Changing a Small Binder for a Polyhydroxyalkanoic Acid System Protein, One Trial at a Time

The target is a polyhydroxyalkanoic acid system protein from Planctomycetales.

Target sequence: MPSFNVQVPHSLGQDAAKARMDSFLETMEKKYKDQISDMDGSWSDNILNFSFNTFGIKIDGKMTVAEDNVQMDGELPFAAMMFKGKIASGIQEALEKALA

Starting binder sequence: MKKEEFIRELKRMLRRMKPEDKDFGVLLLALLLFLDRLEDDDEDYEEEWEEFRRELRRFIRSASPESRRRYQRFFNEANEIYEEVVDD

In silico complex, binder last:
């Protein structure tokens, strides 16, 4: 299954970055209220597993929070490879704002 | 002004879309993220829209014949919104 990976550096330290990722999920659900539903997140140590529905598809992913970066991994359908770059860029910009 | 109206109209169209397959769903998500990026940036959105259209045409050409009709209808509707808002 095709996947994408986004990594964003930060200087917050792990604990502060984890708090920012909780806020990030809440902010995204509120910002995209009309298009995103069933947002759910669950921590396992420093890994935040999340899922949500958008436009009739379920998206699953995880964010791995380290002392100096956050890495997001997600999965996309094969035919969506053409838009992988635009999706990854949008996510990277949103994470950069959240971790600033 | 015309950029903001274009984005608003496209987002309204996106809210009523009910894609029947995951590829269409991802296309709609990509468009949503693209519109959000345009909203934050005052650069040349007309050029950015043209680039997105080129990618969308490639996507449509690679789709199954059945899916292609649905995607083409979506493409035509989006272009009509652009023309009505941007064209004087």
């Amino acid at each position: 299954m095709p996947s994408f990976n986004v990594q964003v550096p930060h200087s917050l330290g792990q604990d502060a970055a984890k708090a920012r990722m909780d806020s990030f999920l809440e902010t995204m659900e509120k910002k995209y209220k009309d298009q995103i539903s069933d947002m759910d997140g669950s921590w396992s140590d420093n890994i935040l597993n999340f899922s949500f529905n958008t436009f009739g598809i379920k998206i699953d992913g995880k964010m791995t929070v380290a002392e100096d970066n956050v890495q997001m991994d997600g999965e996309l359908p094969f035919a969506a490879m053409m838009f992988k770059g635009k999706i990854a860029s949008g996510i990277q910009e949103a994470l950069e704002k959240a971790l600033a | 002004m015309k950029k903001e109206e274009f984005i608003r109209e496209l987002k309204r169209m996106l809210r009523r879309m009910k894609p029947e397959d995951k590829d269409f769903g991802v296309l709609l998500l990509a468009l949503l993220l693209f519109l959000d990026r345009l909203e934050d940036d005052d650069e040349d959105y007309e050029e950015e829209w043209e680039e997105f259209r080129r990618e969308l045409r490639r996507f449509i050409r690679s789709a199954s014949p059945e899916s292609r009709r649905r995607y083409q209808r979506f493409f035509n509707e989006a272009n009509e919104i652009y023309e009505e808002v941007v064209d004087d």

Every structure and binding effect described here is a calculated estimate, and only experiments could confirm it.

What happens when methionine 1 becomes serine and lysine 22 becomes glutamate? In the starting binder, Met1 sits in a loop away from the target, while Lys22, on helix 2, lies against the target's Ile57 and Pro77. The pair of changes is computed to be favorable, so it is kept and becomes the parent. Glu22 rests on the same two target residues. Nearby, the binder's Val26 gains the target's Ala79 and Leu29 gains Phe55, while Asp36 loses its salt bridge with Lys31. These contacts don't settle which change helps, or why.

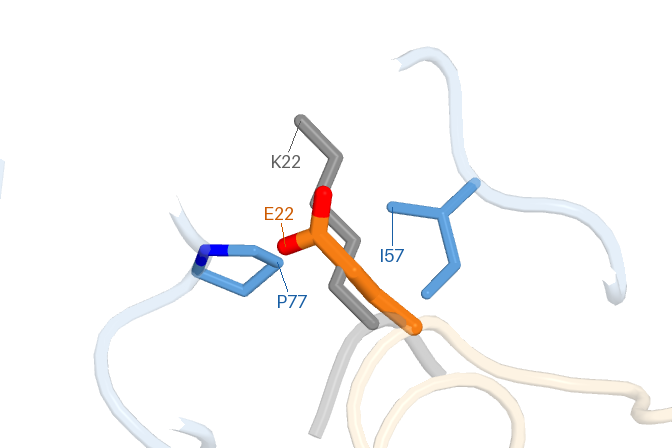
Lysine 22 to glutamate, with the old side chain in gray, the new one in orange and the target's Ile57 and Pro77 in blue. Dashes in these pictures mark polar contacts in a single prediction; only those that persist from model to model count as bonds in the text.

Does it matter which positive residue sits at position 15? The change is arginine 15 to lysine, on helix 1, where Arg15 lies against the target's Asp34. It is computed to be neither favorable nor unfavorable, and the parent stays. Lys15 keeps the contact and is modelled in a salt bridge with Asp34. Both side chains carry a positive charge that suits this acidic neighbor, which may be why the swap matters so little.

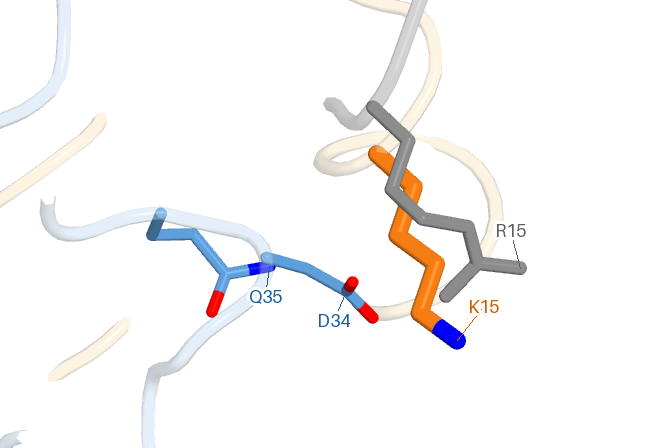
Arginine 15 to lysine, beside the target's Asp34 and Gln35.

Can three changes on two helices work together? Leucine 28 to glutamine and aspartate 36 to methionine fall on helix 2, and phenylalanine 52 to leucine on helix 3. Leu28 touches the target's Phe55, Asp36 hydrogen-bonds to and rests against Tyr32, and Phe52 covers Phe83 and Lys86. Together they are computed to be favorable, and the trio joins the parent. Gln28 still meets Phe55, Met36 now lies against Met28 and Tyr32, and Leu52 has no steady contact. Elsewhere, the binder's Glu39 hydrogen-bonds to Tyr32 and Glu51 forms a salt bridge with Lys86. Methionine's greasy side chain plausibly suits Met28 and Tyr32, but the gain can't be assigned to one change.

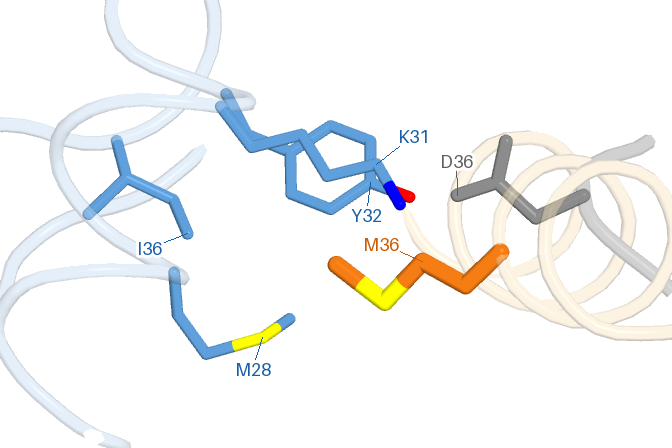
Aspartate 36 to methionine, near the target's Met28, Lys31, Tyr32 and Ile36.

How much alteration can the middle of the interface absorb? This trial combines glycine 25 to glutamine, leucine 33 to aspartate and phenylalanine 59 to methionine. Gly25, on helix 2, just grazes the target's Phe55 and Ile57. Leu33, on the same helix, rests on Ile87, and Phe59, on helix 3, covers Met82 and Phe83. The combination is computed to be strongly unfavorable, and the parent is unchanged. No reliable bound arrangement emerges, so there are no new contacts to read. An acid facing Ile87 may contribute, but the trial can't separate the three.

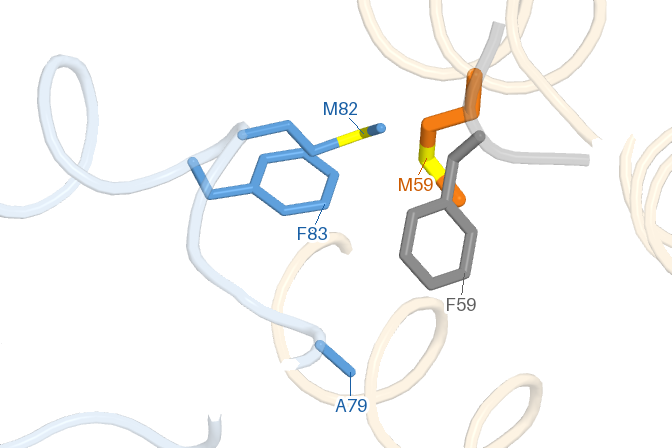
Phenylalanine 59 to methionine, near the target's Ala79, Met82 and Phe83.

Would a large aromatic residue help at the edge of helix 1? Lysine 11 to tryptophan is tried with leucine 33 to aspartate. Lys11 makes only slight contact with the target's Lys31, Tyr32 and Gln35, while Leu33 rests on Ile87. The pair is computed to be unfavorable and is not carried forward. Trp11 does settle against Tyr32 and Gln35, but Asp33 has only a light touch on Lys86, Ile87 and Gly90. The binder's Arg15 also loses Asp34, and Glu39 its hydrogen bond to Tyr32. A charged side chain is probably a poor replacement for leucine beside Ile87, though tryptophan's share stays unknown.

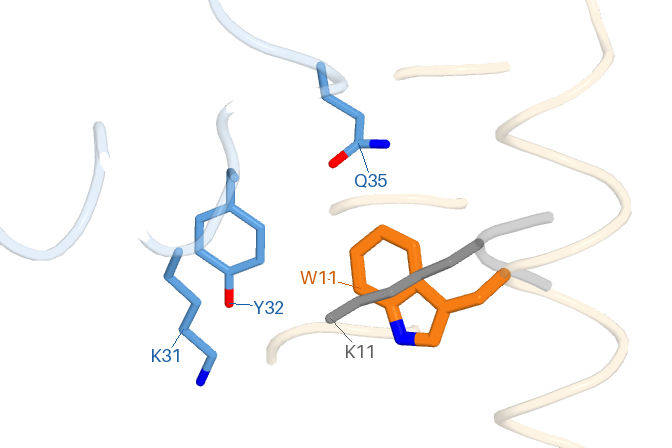
Lysine 11 to tryptophan, near the target's Lys31, Tyr32 and Gln35.

What if helix 2 changes in size at two places and in charge at a third? Leucine 29 becomes tyrosine, leucine 32 becomes glycine and aspartate 40 becomes asparagine. Leu29 lightly meets the target's Thr54, Phe55, Ile57 and Ile87. Leu32 lies against Tyr32, Gln35 and Phe55, and Asp40 forms salt bridges with Lys31 and Lys97. This set is computed to be strongly unfavorable, leaving the parent as it was. The model offers no trustworthy bound arrangement. Glycine has no side chain to cover Tyr32 and Phe55, which may be part of the problem, but the three changes are not separated.

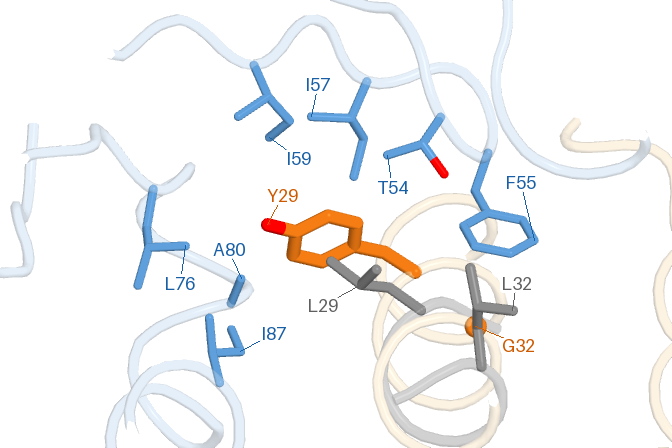
Leucine 29 to tyrosine and leucine 32 to glycine, near target residues including Phe55, Ile57 and Ile87.

Can grease be moved from one part of the interface to another? Glutamate 22 to isoleucine adds some, while valine 26 to serine and leucine 56 to alanine take some away. On helix 2, Glu22 rests on the target's Ala79, and Val26 on Ala79, Ala80 and Phe83. On helix 3, Leu56 lies against Phe83. The exchange is computed to be unfavorable, and the parent stays. Ile22 reaches Pro77, and Ser26 hydrogen-bonds to the backbone of Ala80, but Ser26 no longer meets Phe83 and Ala56 scarcely does. Reduced nonpolar cover over Phe83 is a likely reason, with the blame still shared.

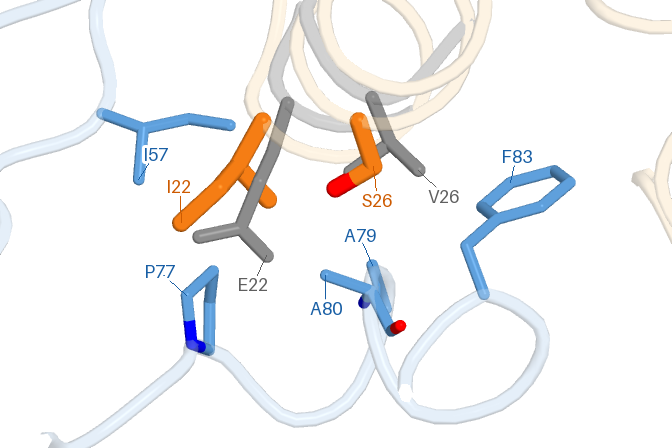
Valine 26 to serine and glutamate 22 to isoleucine, near the target's Ile57, Pro77, Ala79, Ala80 and Phe83.

Does reversing a charge in a loop make a difference? The change is glutamate 43 to lysine, at a position with no steady contact with the target. It is computed to be about neutral, so the parent stands. Lys43 finds no steady partner either, which fits the small effect.

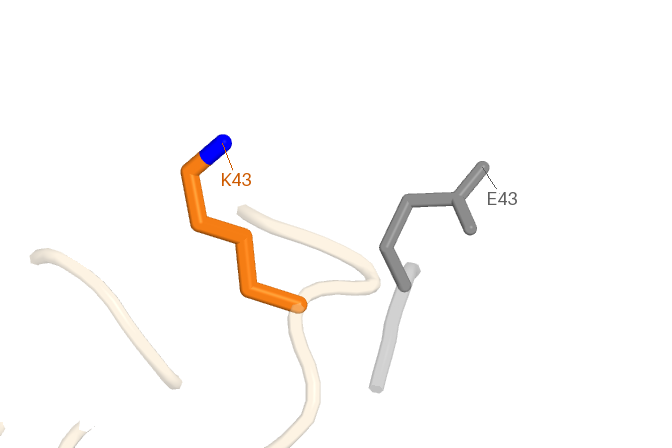
Glutamate 43 to lysine, with no target residue close enough to be drawn.

Is a smaller nonpolar residue enough at position 33? Leucine 33 to alanine is paired with aspartate 41 to serine. Leu33 rests on the target's Ile87, and Asp41, in a loop, has no steady contact. The two changes are computed to be favorable and enter the parent. Ala33 still meets Ile87, Ser41 comes lightly near Glu93, and the binder's Met36 adds Gly90 and Ile91 while Leu29 adds Ile87. The smaller side chain may let its neighbors make more contact, though serine 41 could also contribute.

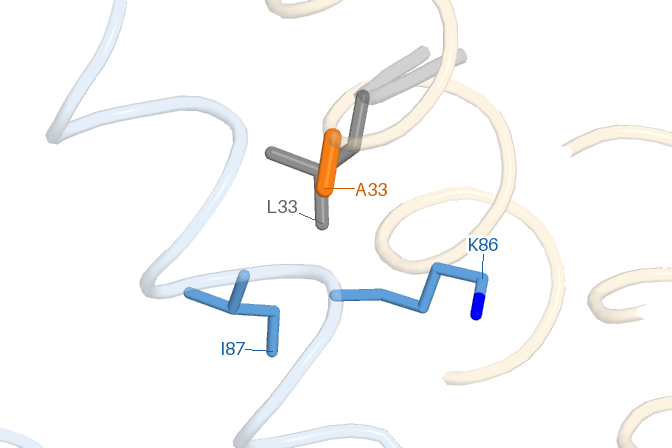
Leucine 33 to alanine, beside the target's Lys86 and Ile87.

Can glycine 25 carry a long nonpolar side chain? Glycine 25 to methionine is tried alone, at the spot on helix 2 that just grazes the target's Phe55 and Ile57. It is computed to be strongly unfavorable, and the parent keeps its glycine. No dependable bound arrangement is found. Since methionine is nonpolar like its surroundings, its size is the likelier difficulty.

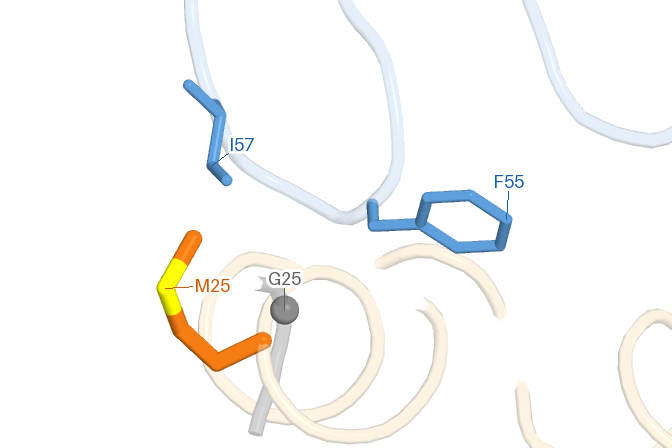
Glycine 25 to methionine, laid onto the earlier design's pose near the target's Phe55 and Ile57.

How does the interface respond to less negative charge? Aspartate 40 to asparagine, glutamate 43 to lysine and glutamate 55 to glutamine are made together. Asp40 forms salt bridges with the target's Lys31 and Lys97 and also rests on Glu93 and Ala94. Glu43 has no steady contact, and Glu55, on helix 3, touches Phe83 and pairs with Lys86. The trio is computed to be favorable and becomes part of the parent. Asn40 gives up both salt bridges but keeps its contacts with Glu93, Ala94 and Lys97. Lys43 comes near Glu93, and Gln55 hydrogen-bonds to Lys86 and to the backbone of Met82. Easing the negative charge near Glu93 is one plausible reason, but the three aren't separated.

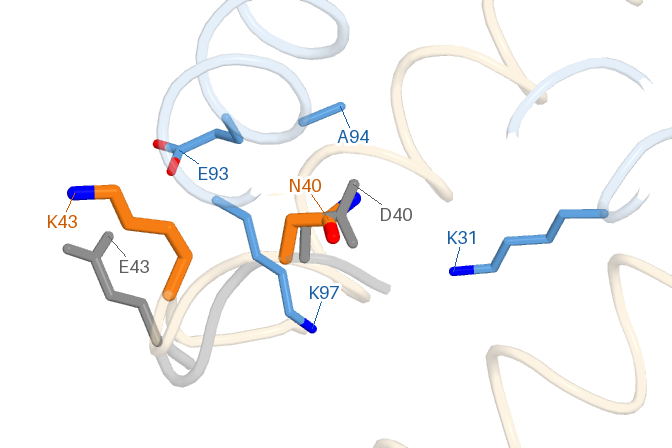
Aspartate 40 to asparagine and glutamate 43 to lysine, near the target's Lys31, Glu93, Ala94 and Lys97.

Would a nonpolar side chain serve better than glutamine at position 28? Glutamine 28 to methionine is joined by leucine 52 to isoleucine. Gln28 lies against the target's Phe55, and Leu52, on helix 3, against Lys86. The pair is computed to be strongly unfavorable, so the parent is kept. With no credible bound arrangement, the contacts can't say which change is responsible.

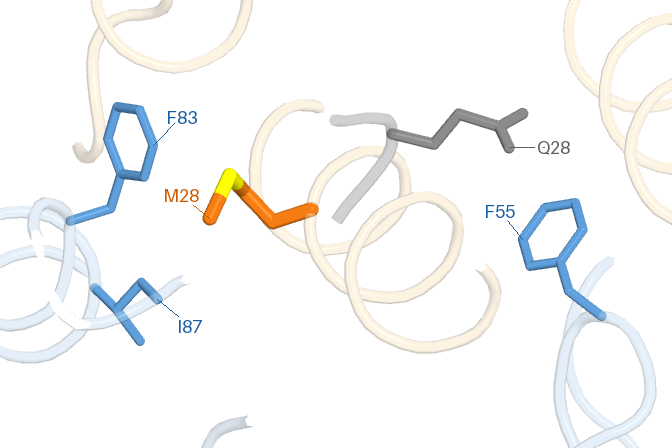
Glutamine 28 to methionine, near the target's Phe55, Phe83 and Ile87.

Does the shape of a nonpolar residue matter at position 32? Leucine 32 to isoleucine is combined with glutamate 51 to arginine. Leu32 covers the target's Tyr32 and Phe55, while Glu51 forms a salt bridge with Lys86. Together they are computed to be strongly unfavorable and are dropped. Ile32 touches the same two residues as before, whereas Arg51 merely brushes Lys86, and the binder's Arg37 loses its salt bridge with Glu93. Placing one positive charge near another is a reasonable suspect, though isoleucine isn't cleared.

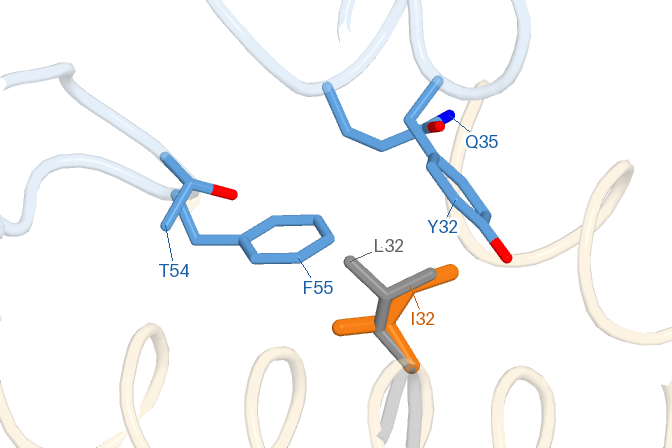
Leucine 32 to isoleucine, near the target's Tyr32, Gln35, Thr54 and Phe55.

What does the target's Phe55 need around it? Leucine 14 to threonine and glutamine 28 to valine both alter side chains that rest on it, from helix 1 and helix 2. The two are computed to be strongly unfavorable, and the parent remains. Thr14 hydrogen-bonds to the target's Gln35 but loses Phe55, while Val28 still touches it. The binder's Gln55 also loses its hydrogen bonds to Lys86 and the backbone of Met82. Losing leucine's nonpolar cover on Phe55 may matter, but valine 28 could share the cost.

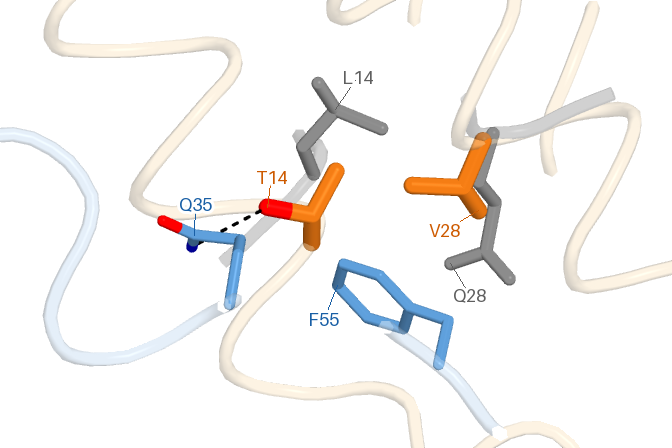
Leucine 14 to threonine and glutamine 28 to valine, near the target's Gln35 and Phe55.

Is the salt bridge at position 37 worth keeping? Arginine 37 to valine tests this alone. On helix 2, Arg37 pairs with the target's Glu93 and hydrogen-bonds to Ser89. The change is computed to be favorable, and valine enters the parent. Val37 rests on Ser89, and the binder's Lys43 now forms the salt bridge with Glu93, while Ala33 adds Lys86. Lys43 may make up for the lost charge pairing.

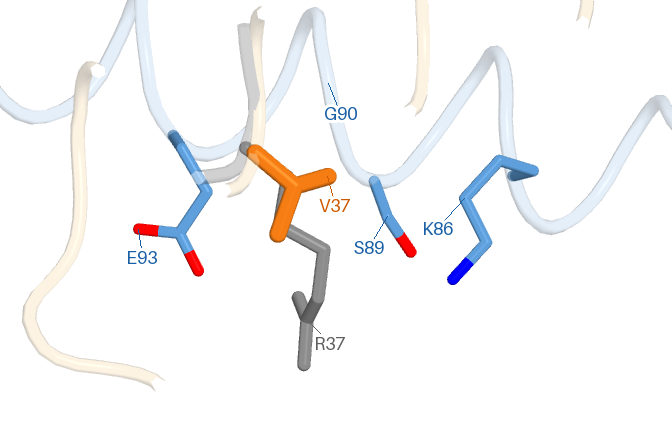
Arginine 37 to valine, near the target's Lys86, Ser89, Gly90 and Glu93.

Does lysine at position 15 behave the same in different company? Arginine 15 to lysine returns, now with aspartate 23 to asparagine. Arg15 lies against the target's Asp34, and Asp23, on helix 2, only skims Ala79. The pair is computed to be strongly unfavorable, and the parent stands. No reliable bound arrangement appears. Lysine 15 alone is about neutral in an earlier parent, so suspicion leans toward asparagine 23, but so slight a contact doesn't explain the size of the loss.

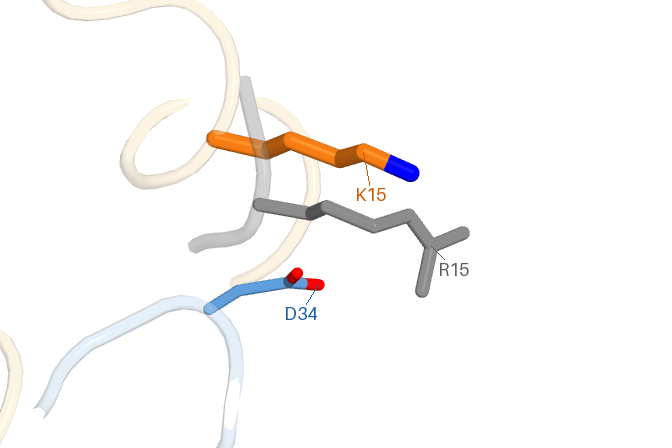
Arginine 15 to lysine, beside the target's Asp34.

The parent left standing is the best design overall, and it is computed to be far more favorable than the starting binder.

Final binder sequence: SKKEEFIRELKRMLRRMKPEDEDFGVLQLALLAFLMVLENSDKDYEEEWEELRRQLRRFIRSASPESRRRYQRFFNEANEIYEEVVDD

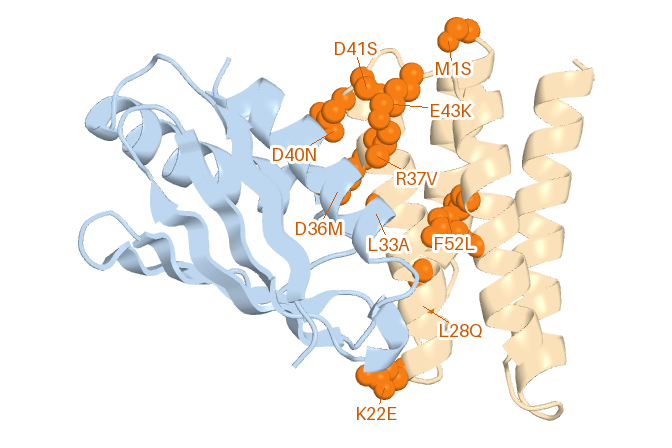
The whole final complex, with the target in pale blue, the binder in pale orange and the side chains that differ from the start as orange spheres.

What does this target want from a binder? The predictions favor a mostly nonpolar helix 2, set between supporting contacts from helices 1 and 3. Leu14 and Leu32 cover the target's Phe55, and every replacement tried at either position comes out unfavorable, though always in company. Val26, Leu56 and Phe59 gather around Phe83, where trimming or swapping nonpolar side chains also fares poorly in combination. Met36 suits the groove near Met28, Tyr32, Gly90 and Ile91.

Size matters as much as grease. Position 25 favors glycine: methionine alone is strongly unfavorable there, and glutamine fails as part of a group. Position 33 favors small, nonpolar alanine, while aspartate is unfavorable in both of its combinations. Glutamine at 28 belongs to a favorable set, and the sets that replace it with methionine or valine are unfavorable.

Charge works best where it meets its opposite. A positive residue at 15 suits Asp34, Glu48 and Glu51 pair with Lys86, and Lys43 pairs with Glu93. Yet a salt bridge isn't always worth keeping: valine 37 is favorable on its own without one, and asparagine 40 belongs to a favorable set. The predictions advise against bulk at 25, an acid at 33 and, more tentatively, a positive charge at 51 or asparagine at 23.